User: The target is the mitochondrial import receptor subunit TOM20 from rosids.

Target sequence: MEFSQDDFDRLLMFEHTRKSAEATYAKDPLDADNLTKWGGALIELSQFQSVPDAKNMLTDAISKLEEALVINPAKADTLWYIGNANTSYAFLTPDLAEAKVYFDKASDYFQQAVDEEPSNDLYRKSLEVTAKSCTWRFISMESVNRLWVEGLLLLPMQRVPRRTRRVVI

Starting minibinder: DDDDEEFFEEFEEFVESGDFDEDDVIDFLERFESSSDLSNDPEVLAKIMAVIFKKNITSLRIQRVLASLIAKV

Backbone model:
Amino acid sequence: MEFSQDDFDRLLMFEHTRKSAEATYAKDPLDADNLTKWGGALIELSQFQSVPDAKNMLTDAISKLEEALVINPAKADTLWYIGNANTSYAFLTPDLAEAKVYFDKASDYFQQAVDEEPSNDLYRKSLEVTAKSCTWRFISMESVNRLWVEGLLLLPMQRVPRRTRRVVI
Amino acid sequence: DDDDEEFFEEFEEFVESGDFDEDDVIDFLERFESSSDLSNDPEVLAKIMAVIFKKNITSLRIQRVLASLIAKV
Repeated sequence: MEFSQDDFDRLLMFEHTRKSAEATYAKDPLDADNLTKWGGALIELSQFQSVPDAKNMLTDAISKLEEALVINPAKADTLWYIGNANTSYAFLTPDLAEAKVYFDKASDYFQQAVDEEPSNDLYRKSLEVTAKSCTWRFISMESVNRLWVEGLLLLPMQRVPRRTRRVVI
Repeated sequence: DDDDEEFFEEFEEFVESGDFDEDDVIDFLERFESSSDLSNDPEVLAKIMAVIFKKNITSLRIQRVLASLIAKV
């Protein structure tokens, strides 16, 4: 299957955003809004990369977003983007123990975004989806090695979040 | 339920064939997502996720489709 027209348009838009952010950074390296836009573009561009390149690009995105947080520690959209980057990195990480570290970081950042803007449903939903992703990642591994798939999913869902040390803030 | 198991068996056979790329996996998942009966079934989704991670065929494009599916459950 080929890239859709929407995929191509998104690629061009985020490449332009990245280049624009780089130019702005050269002139004003303390612009937290620009650093956030740069990090967001890198996150979006990462989905068009091979796994190793995507992981490198996500690391770069986190670096830009952390720099933005040094400038403005309460910047909710930046906290949300870092949460997204850590969730994506966790998904690309085969080792469950290592992936859990990134899921926990993501949940922490999403909770901070929720705390800064409690009425923003996107931030709350992102926290919920990340928590479910982590839980389901552990259930999927256990279903390969245990009996969880045999119709016990409702029971593990009720118990697994607690037993898998579900990340909650 | 019979359609659920048939869909998963189709997916598993598709992956075992080895003749696919990332776009093929995404197309398969989007077919799953478009089926309102299948996409709301956490048991089927868990099996699909187990195959994806066991075969190490992950990517961020696949992650985005899976996240959308997980959000519905």

Advisor: Every structure and binding outcome discussed here is a computational prediction, not a measurement.

User: Round 1 makes the binder substitutions Leu45Asn and Arg61Leu. Leu45 rests against target Trp136, and Arg61 grazes target Gln47. Where is the variant predicted to land relative to the running best, the starting design?

Advisor: Far below it. The binder has no reliable placement on the target. Polar asparagine probably suits the tryptophan ring less well than leucine, though either substitution could be responsible.

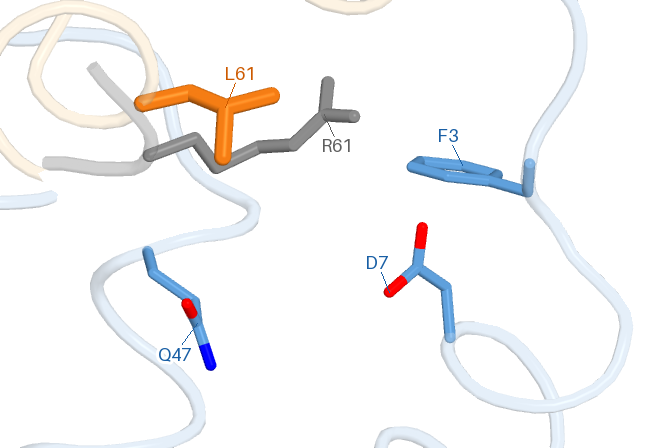
Arg61Leu, overlaid on the earlier pose near target Phe3, Asp7 and Gln47, with the old side chain gray, the new one orange and target residues blue. Dashes in these pictures mark polar contacts in a single prediction; some don't hold up in repeat predictions, and the text doesn't count them.

User: Round 2 tries Asp23Met and Ile70Gln. Asp23 brushes target Met1, while Ile70 sits against target Lys132 and Ser133. Is predicted binding better, worse or the same?

Advisor: Much worse, with no dependable binding arrangement. Ile70 is the more involved residue, so exchanging its compact hydrocarbon for a flexible amide is the likelier cause.

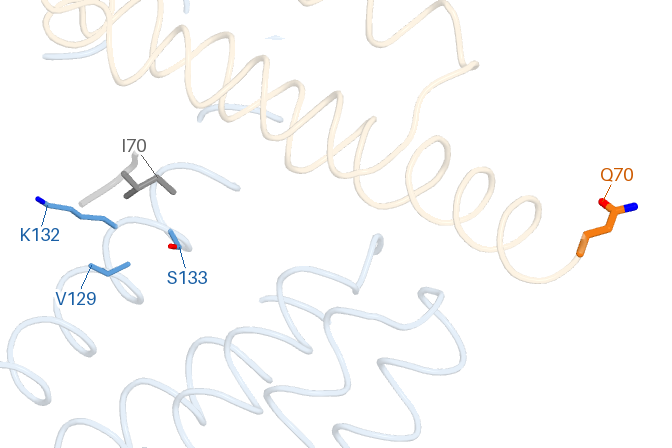
Ile70Gln, overlaid on the earlier pose beside target Val129, Lys132 and Ser133.

User: Round 3 combines Leu45Val, Ala46Ser and Phe53Asp. Leu45 and Ala46 contact target Trp136, and Phe53 contacts target Phe91 and Arg137. Does this strengthen predicted binding?

Advisor: No, it gets far weaker, and the binder's position becomes uncertain. All three substitutions reduce the nonpolar surface that helix 3 offers to the target's aromatic rings, which may explain the loss.

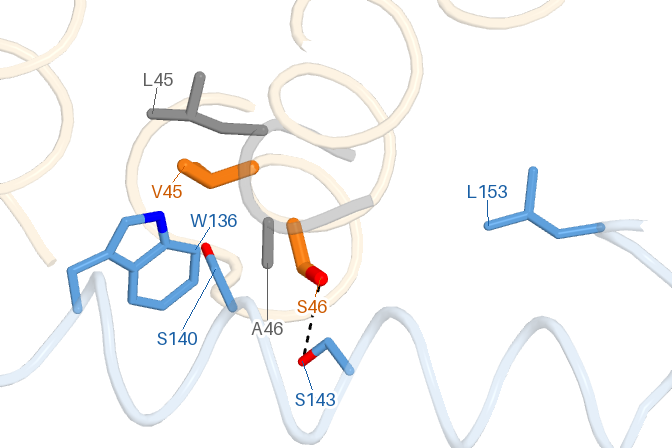
Ala46Ser and Leu45Val near target Trp136, Ser140, Ser143 and Leu153.

User: Round 4 brings Asp24Lys, Ile62Gln and Leu66Tyr. Asp24 has no stable target contact, Ile62 skims target Phe91, and Leu66 leans on that ring. Is modelled binding stronger or weaker?

Advisor: Much weaker, and no convincing complex emerges. Added polarity and bulk beside Phe91 may spoil the fit, although the charge reversal could also disturb the binder itself.

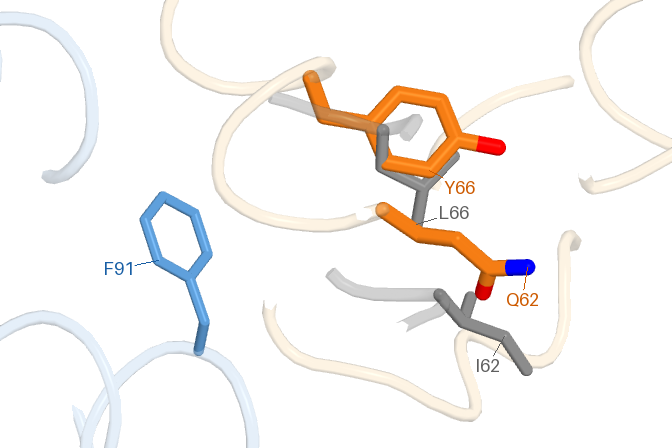
Leu66Tyr and Ile62Gln beside target Phe91.

User: Round 5 pairs Ala50Gly with Leu60Val. Ala50 touches target Ser140 and Val144, and Leu60 lies against target Ser46, Gln47, Ser88 and Leu92. Good or bad for predicted binding?

Advisor: Good, and this becomes the running best. Gly50 only skims its former partners, while Val60 keeps all but Ser88. Binder Gln63 now reaches Ser88 and Ile70 reaches target Phe91, though Thr58 loosens from that ring. Smaller residues may let the helices settle closer, but neither substitution can be credited alone.

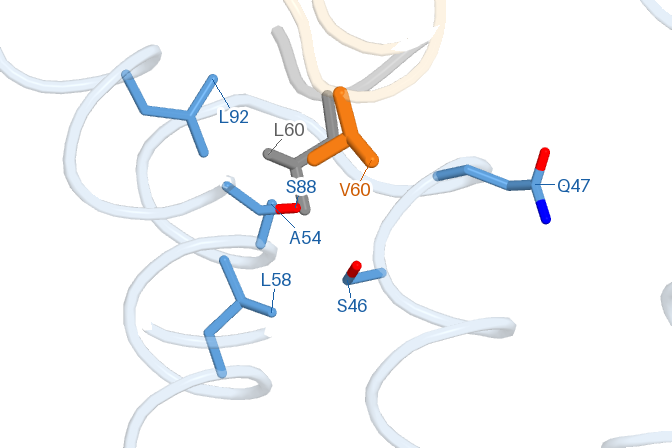
Leu60Val among target Ser46, Gln47, Ala54, Leu58, Ser88 and Leu92.

User: Round 6 tries Thr58Leu and Ile70Leu. Thr58, in a loop, lightly touches target Val51, Phe91 and Leu92. Ile70 contacts target Phe91, Lys132, Ser133 and Trp136. Where is this predicted to land?

Advisor: Far below the running best, without a trustworthy placement. Leucine is as hydrophobic as isoleucine but branches farther from the backbone, so shape may matter at 70. The loop substitution could also be responsible.

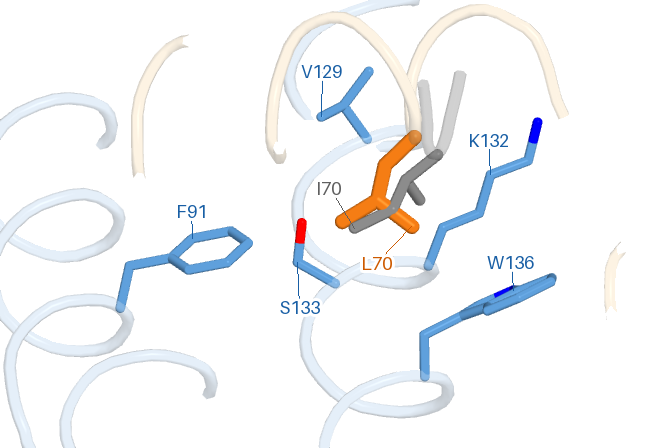
Ile70Leu near target Phe91, Val129, Lys132, Ser133 and Trp136.

User: Round 7 makes Phe53Trp and Arg61Tyr. Phe53 lies against target Phe91 and Arg137, and Arg61 now rests on target Gln47. Is predicted binding better, worse or the same?

Advisor: Far worse, with the docking left unresolved. Tryptophan may be too wide for the space at 53, and tyrosine at 61 gives up a flexible, charged side chain beside a polar partner.

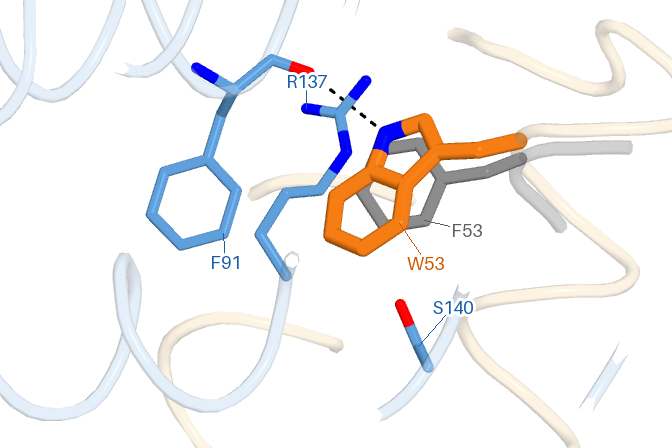
Phe53Trp near target Phe91, Arg137 and Ser140.

User: Round 8 pairs Phe8Tyr with Phe53Asn. Phe8 makes no lasting target contact, while Phe53 meets target Phe91 and Arg137. Does this strengthen modelled binding?

Advisor: No, it weakens greatly, and the binder finds no clear seat. Position 53 is the main suspect, since a small amide cannot replace a ring's broad contact surface.

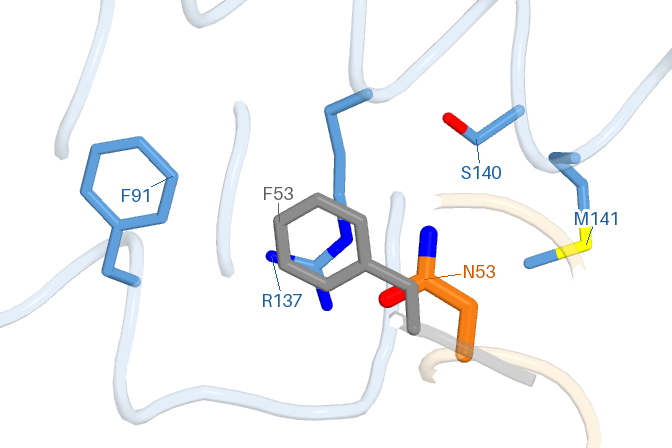
Phe53Asn near target Phe91, Arg137, Ser140 and Met141.

User: Round 9 tries Phe53Tyr and Gln63Gly. Phe53 contacts target Phe91 and Arg137. Gln63 touches target Phe91 and Ser88, hydrogen bonding to the serine. Is predicted binding stronger or weaker?

Advisor: Much stronger, giving a new running best. Tyr53 keeps both partners and adds a hydrogen bond to the backbone of Phe91, while Gly63 only grazes that residue. Binder Phe8 gains target Leu147, and Met49 gains target Arg137 and Ser140. Tyrosine plausibly preserves the ring's fit while its hydroxyl anchors it, though room freed at 63 may contribute.

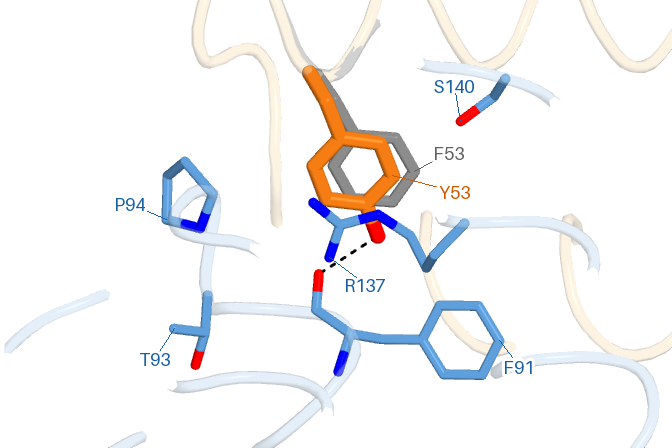
Phe53Tyr among target Phe91, Thr93, Pro94, Arg137 and Ser140.

User: Round 10 makes Asp2Glu and Gly50Ser. Asp2 brushes target Arg166, and Gly50 brushes target Ser140 and Val144. Good or bad for predicted binding?

Advisor: Neither, so the running best stays. Glu2 has no stable partner, and Ser50 keeps the same light contacts. The binder shifts, separating Phe8 from target Leu147 and Met49 from target Ser140. Position 50 seems to tolerate another small residue.

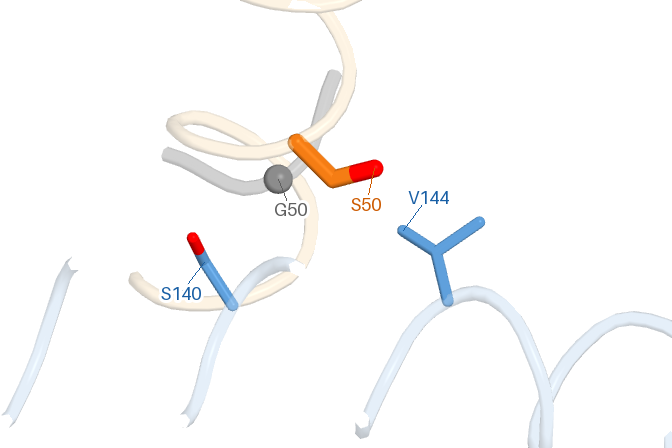
Gly50Ser beside target Ser140 and Val144.

User: Round 11 combines Tyr53Thr, Leu66Glu and Ile70Trp. All three original residues contact target Phe91. Tyr53 also bonds to its backbone and touches target Arg137, while Ile70 meets target Lys132, Ser133 and Trp136. Where is this predicted to land?

Advisor: Far below the running best, with no credible bound position. Removing a ring, introducing a charge and adding bulk around Phe91 could each disrupt this patch.

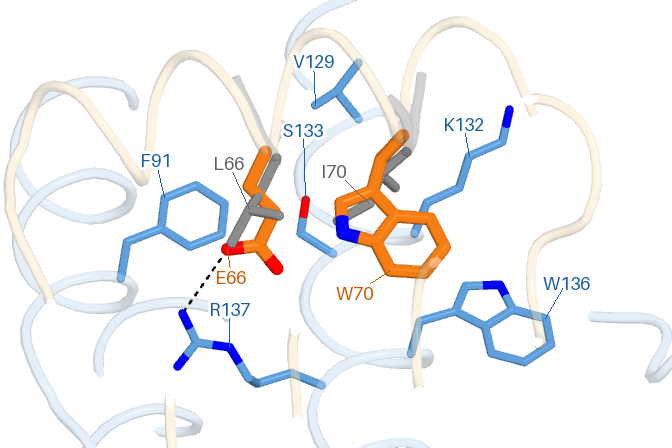
Ile70Trp and Leu66Glu near target Phe91, Val129, Lys132, Ser133, Trp136 and Arg137.

User: Round 12 brings Ser34Ala, Ala67Lys and Val73Leu. Ser34 has no regular target partner, and Ala67 touches target Phe91. Val73 rests on target Trp136, and its backbone hydrogen bonds to target Lys132. Is predicted binding better, worse or the same?

Advisor: About the same, so these are not kept. Ala34 remains uninvolved, and Leu73 preserves valine's interactions. Lys67 keeps Phe91 and, along with binder Ala71, reaches target Val129, but binder Leu45 leaves Trp136. The gains and the loss may cancel.

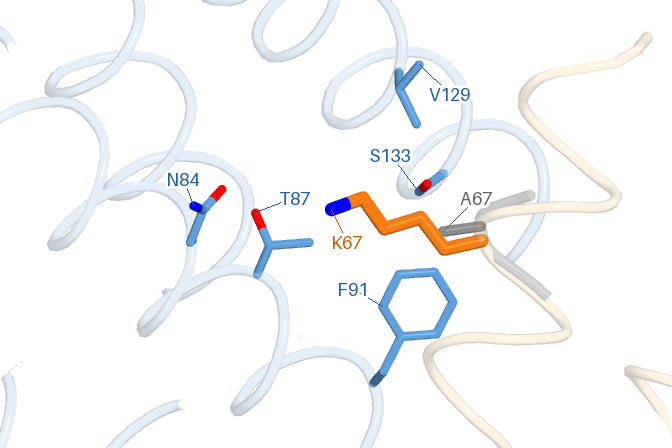
Ala67Lys near target Asn84, Thr87, Phe91, Val129 and Ser133.

User: Round 13 tries Phe8Ile, Glu16Gln and Lys55Leu. Phe8 contacts target Leu147. Glu16 skims target Leu154, Leu155, Pro156 and Arg159, and Lys55 skims Pro156. Does this strengthen predicted binding?

Advisor: No, it gets weaker. None of the new residues holds a target contact, and binder Met49 loses target Ser140. Isoleucine may be too short to reach Leu147, and the lost charges might also matter.

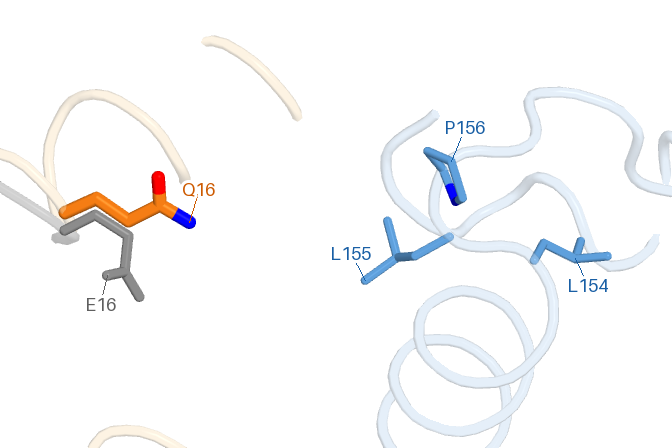
Glu16Gln near target Leu154, Leu155 and Pro156.

User: Round 14 makes Asp1Ser, Val51Leu and Thr58Ile. Asp1 has no stable target contact. Val51 grazes target Val144 and Leu153, and Thr58 grazes target Val51, Phe91 and Leu92. Is modelled binding stronger or weaker?

Advisor: Stronger, and all three carry forward. Ser1 stays uninvolved and Leu51 only brushes Val144, but Ile58 settles against Leu92, and binder Lys54 gains Leu153. Isoleucine keeps threonine's branching near the backbone while adding nonpolar surface. That may explain why it fares better than leucine did here, though neither was tried alone.

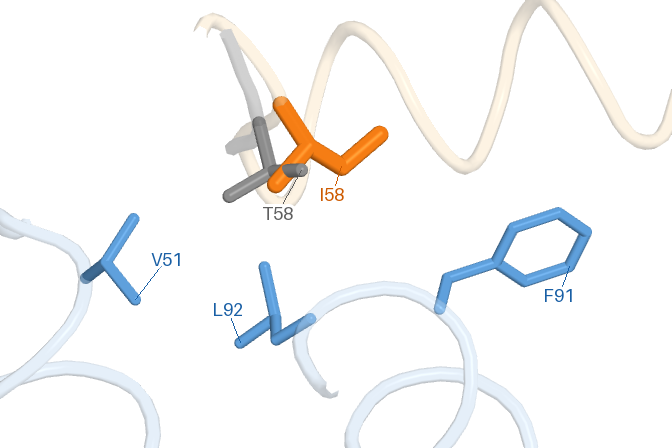
Thr58Ile beside target Val51, Phe91 and Leu92.

User: Round 15 pairs Tyr53Pro with Arg61Phe. Tyr53 contacts target Arg137 and Phe91, bonding to the latter's backbone, and Arg61 rests on target Gln47. Good or bad for predicted binding?

Advisor: Very bad, leaving the binder without a reliable placement. Proline removes the ring and hydroxyl and probably distorts helix 3, while phenylalanine may suit Gln47 poorly.

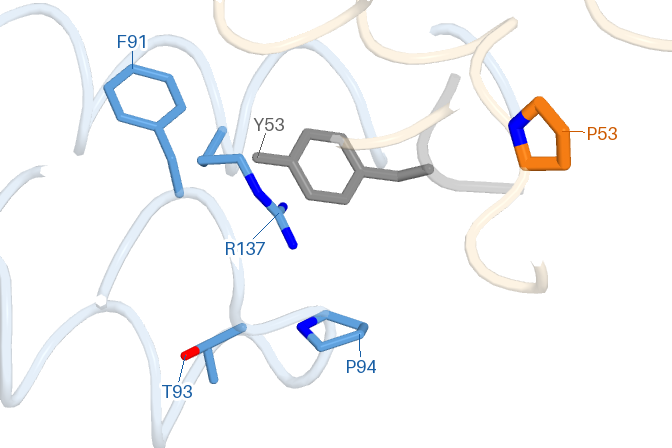
Tyr53Pro, overlaid on the earlier pose near target Phe91, Thr93, Pro94 and Arg137.

User: Which design is best overall?

Advisor: The round 14 design, carrying Asp1Ser, Ala50Gly, Val51Leu, Phe53Tyr, Thr58Ile, Leu60Val and Gln63Gly. It is predicted to bind far better than the start, with a confidently modelled interface.

Final sequence: SDDDEEFFEEFEEFVESGDFDEDDVIDFLERFESSSDLSNDPEVLAKIMGLIYKKNIISVRIGRVLASLIAKV

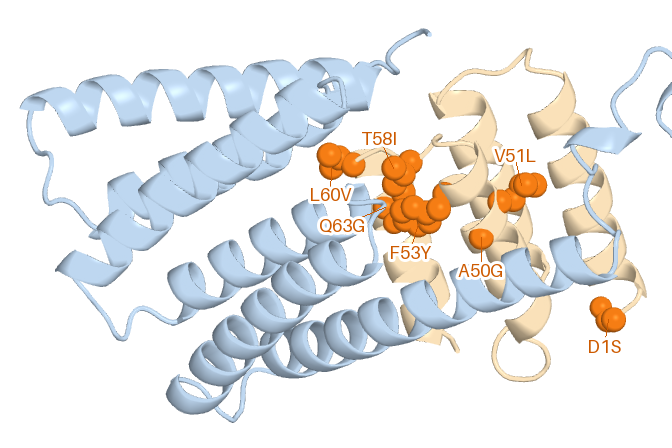
The final complex, with the target pale blue, the binder pale orange and side chains that differ from the start as orange spheres.

User: What does this target want from a binder?

Advisor: The predictions favor close, largely nonpolar coverage of target Phe91 and Trp136. Tyrosine at binder position 53 lies against Phe91 and Arg137 and adds a hydrogen bond. Binder Ile70 spans both target rings, while Pro42, Leu45, Ala46, Met49 and Val73 surround Trp136.

They also favor binder Ile58 and Val60 against target Leu92, small residues at 50 and 63, and Phe8 against target Leu147. On the polar side, the best design keeps Arg61 against target Gln47 and a salt bridge from Arg64 to target Glu44, although Arg64 also sits near the like-charged target Arg10.

The predictions disfavor nonaromatic residues or tryptophan at 53, replacing Ile70, polar residues at 45 or 66, and leucine or aromatics at 61. Since every substitution came with others, these preferences remain inferences.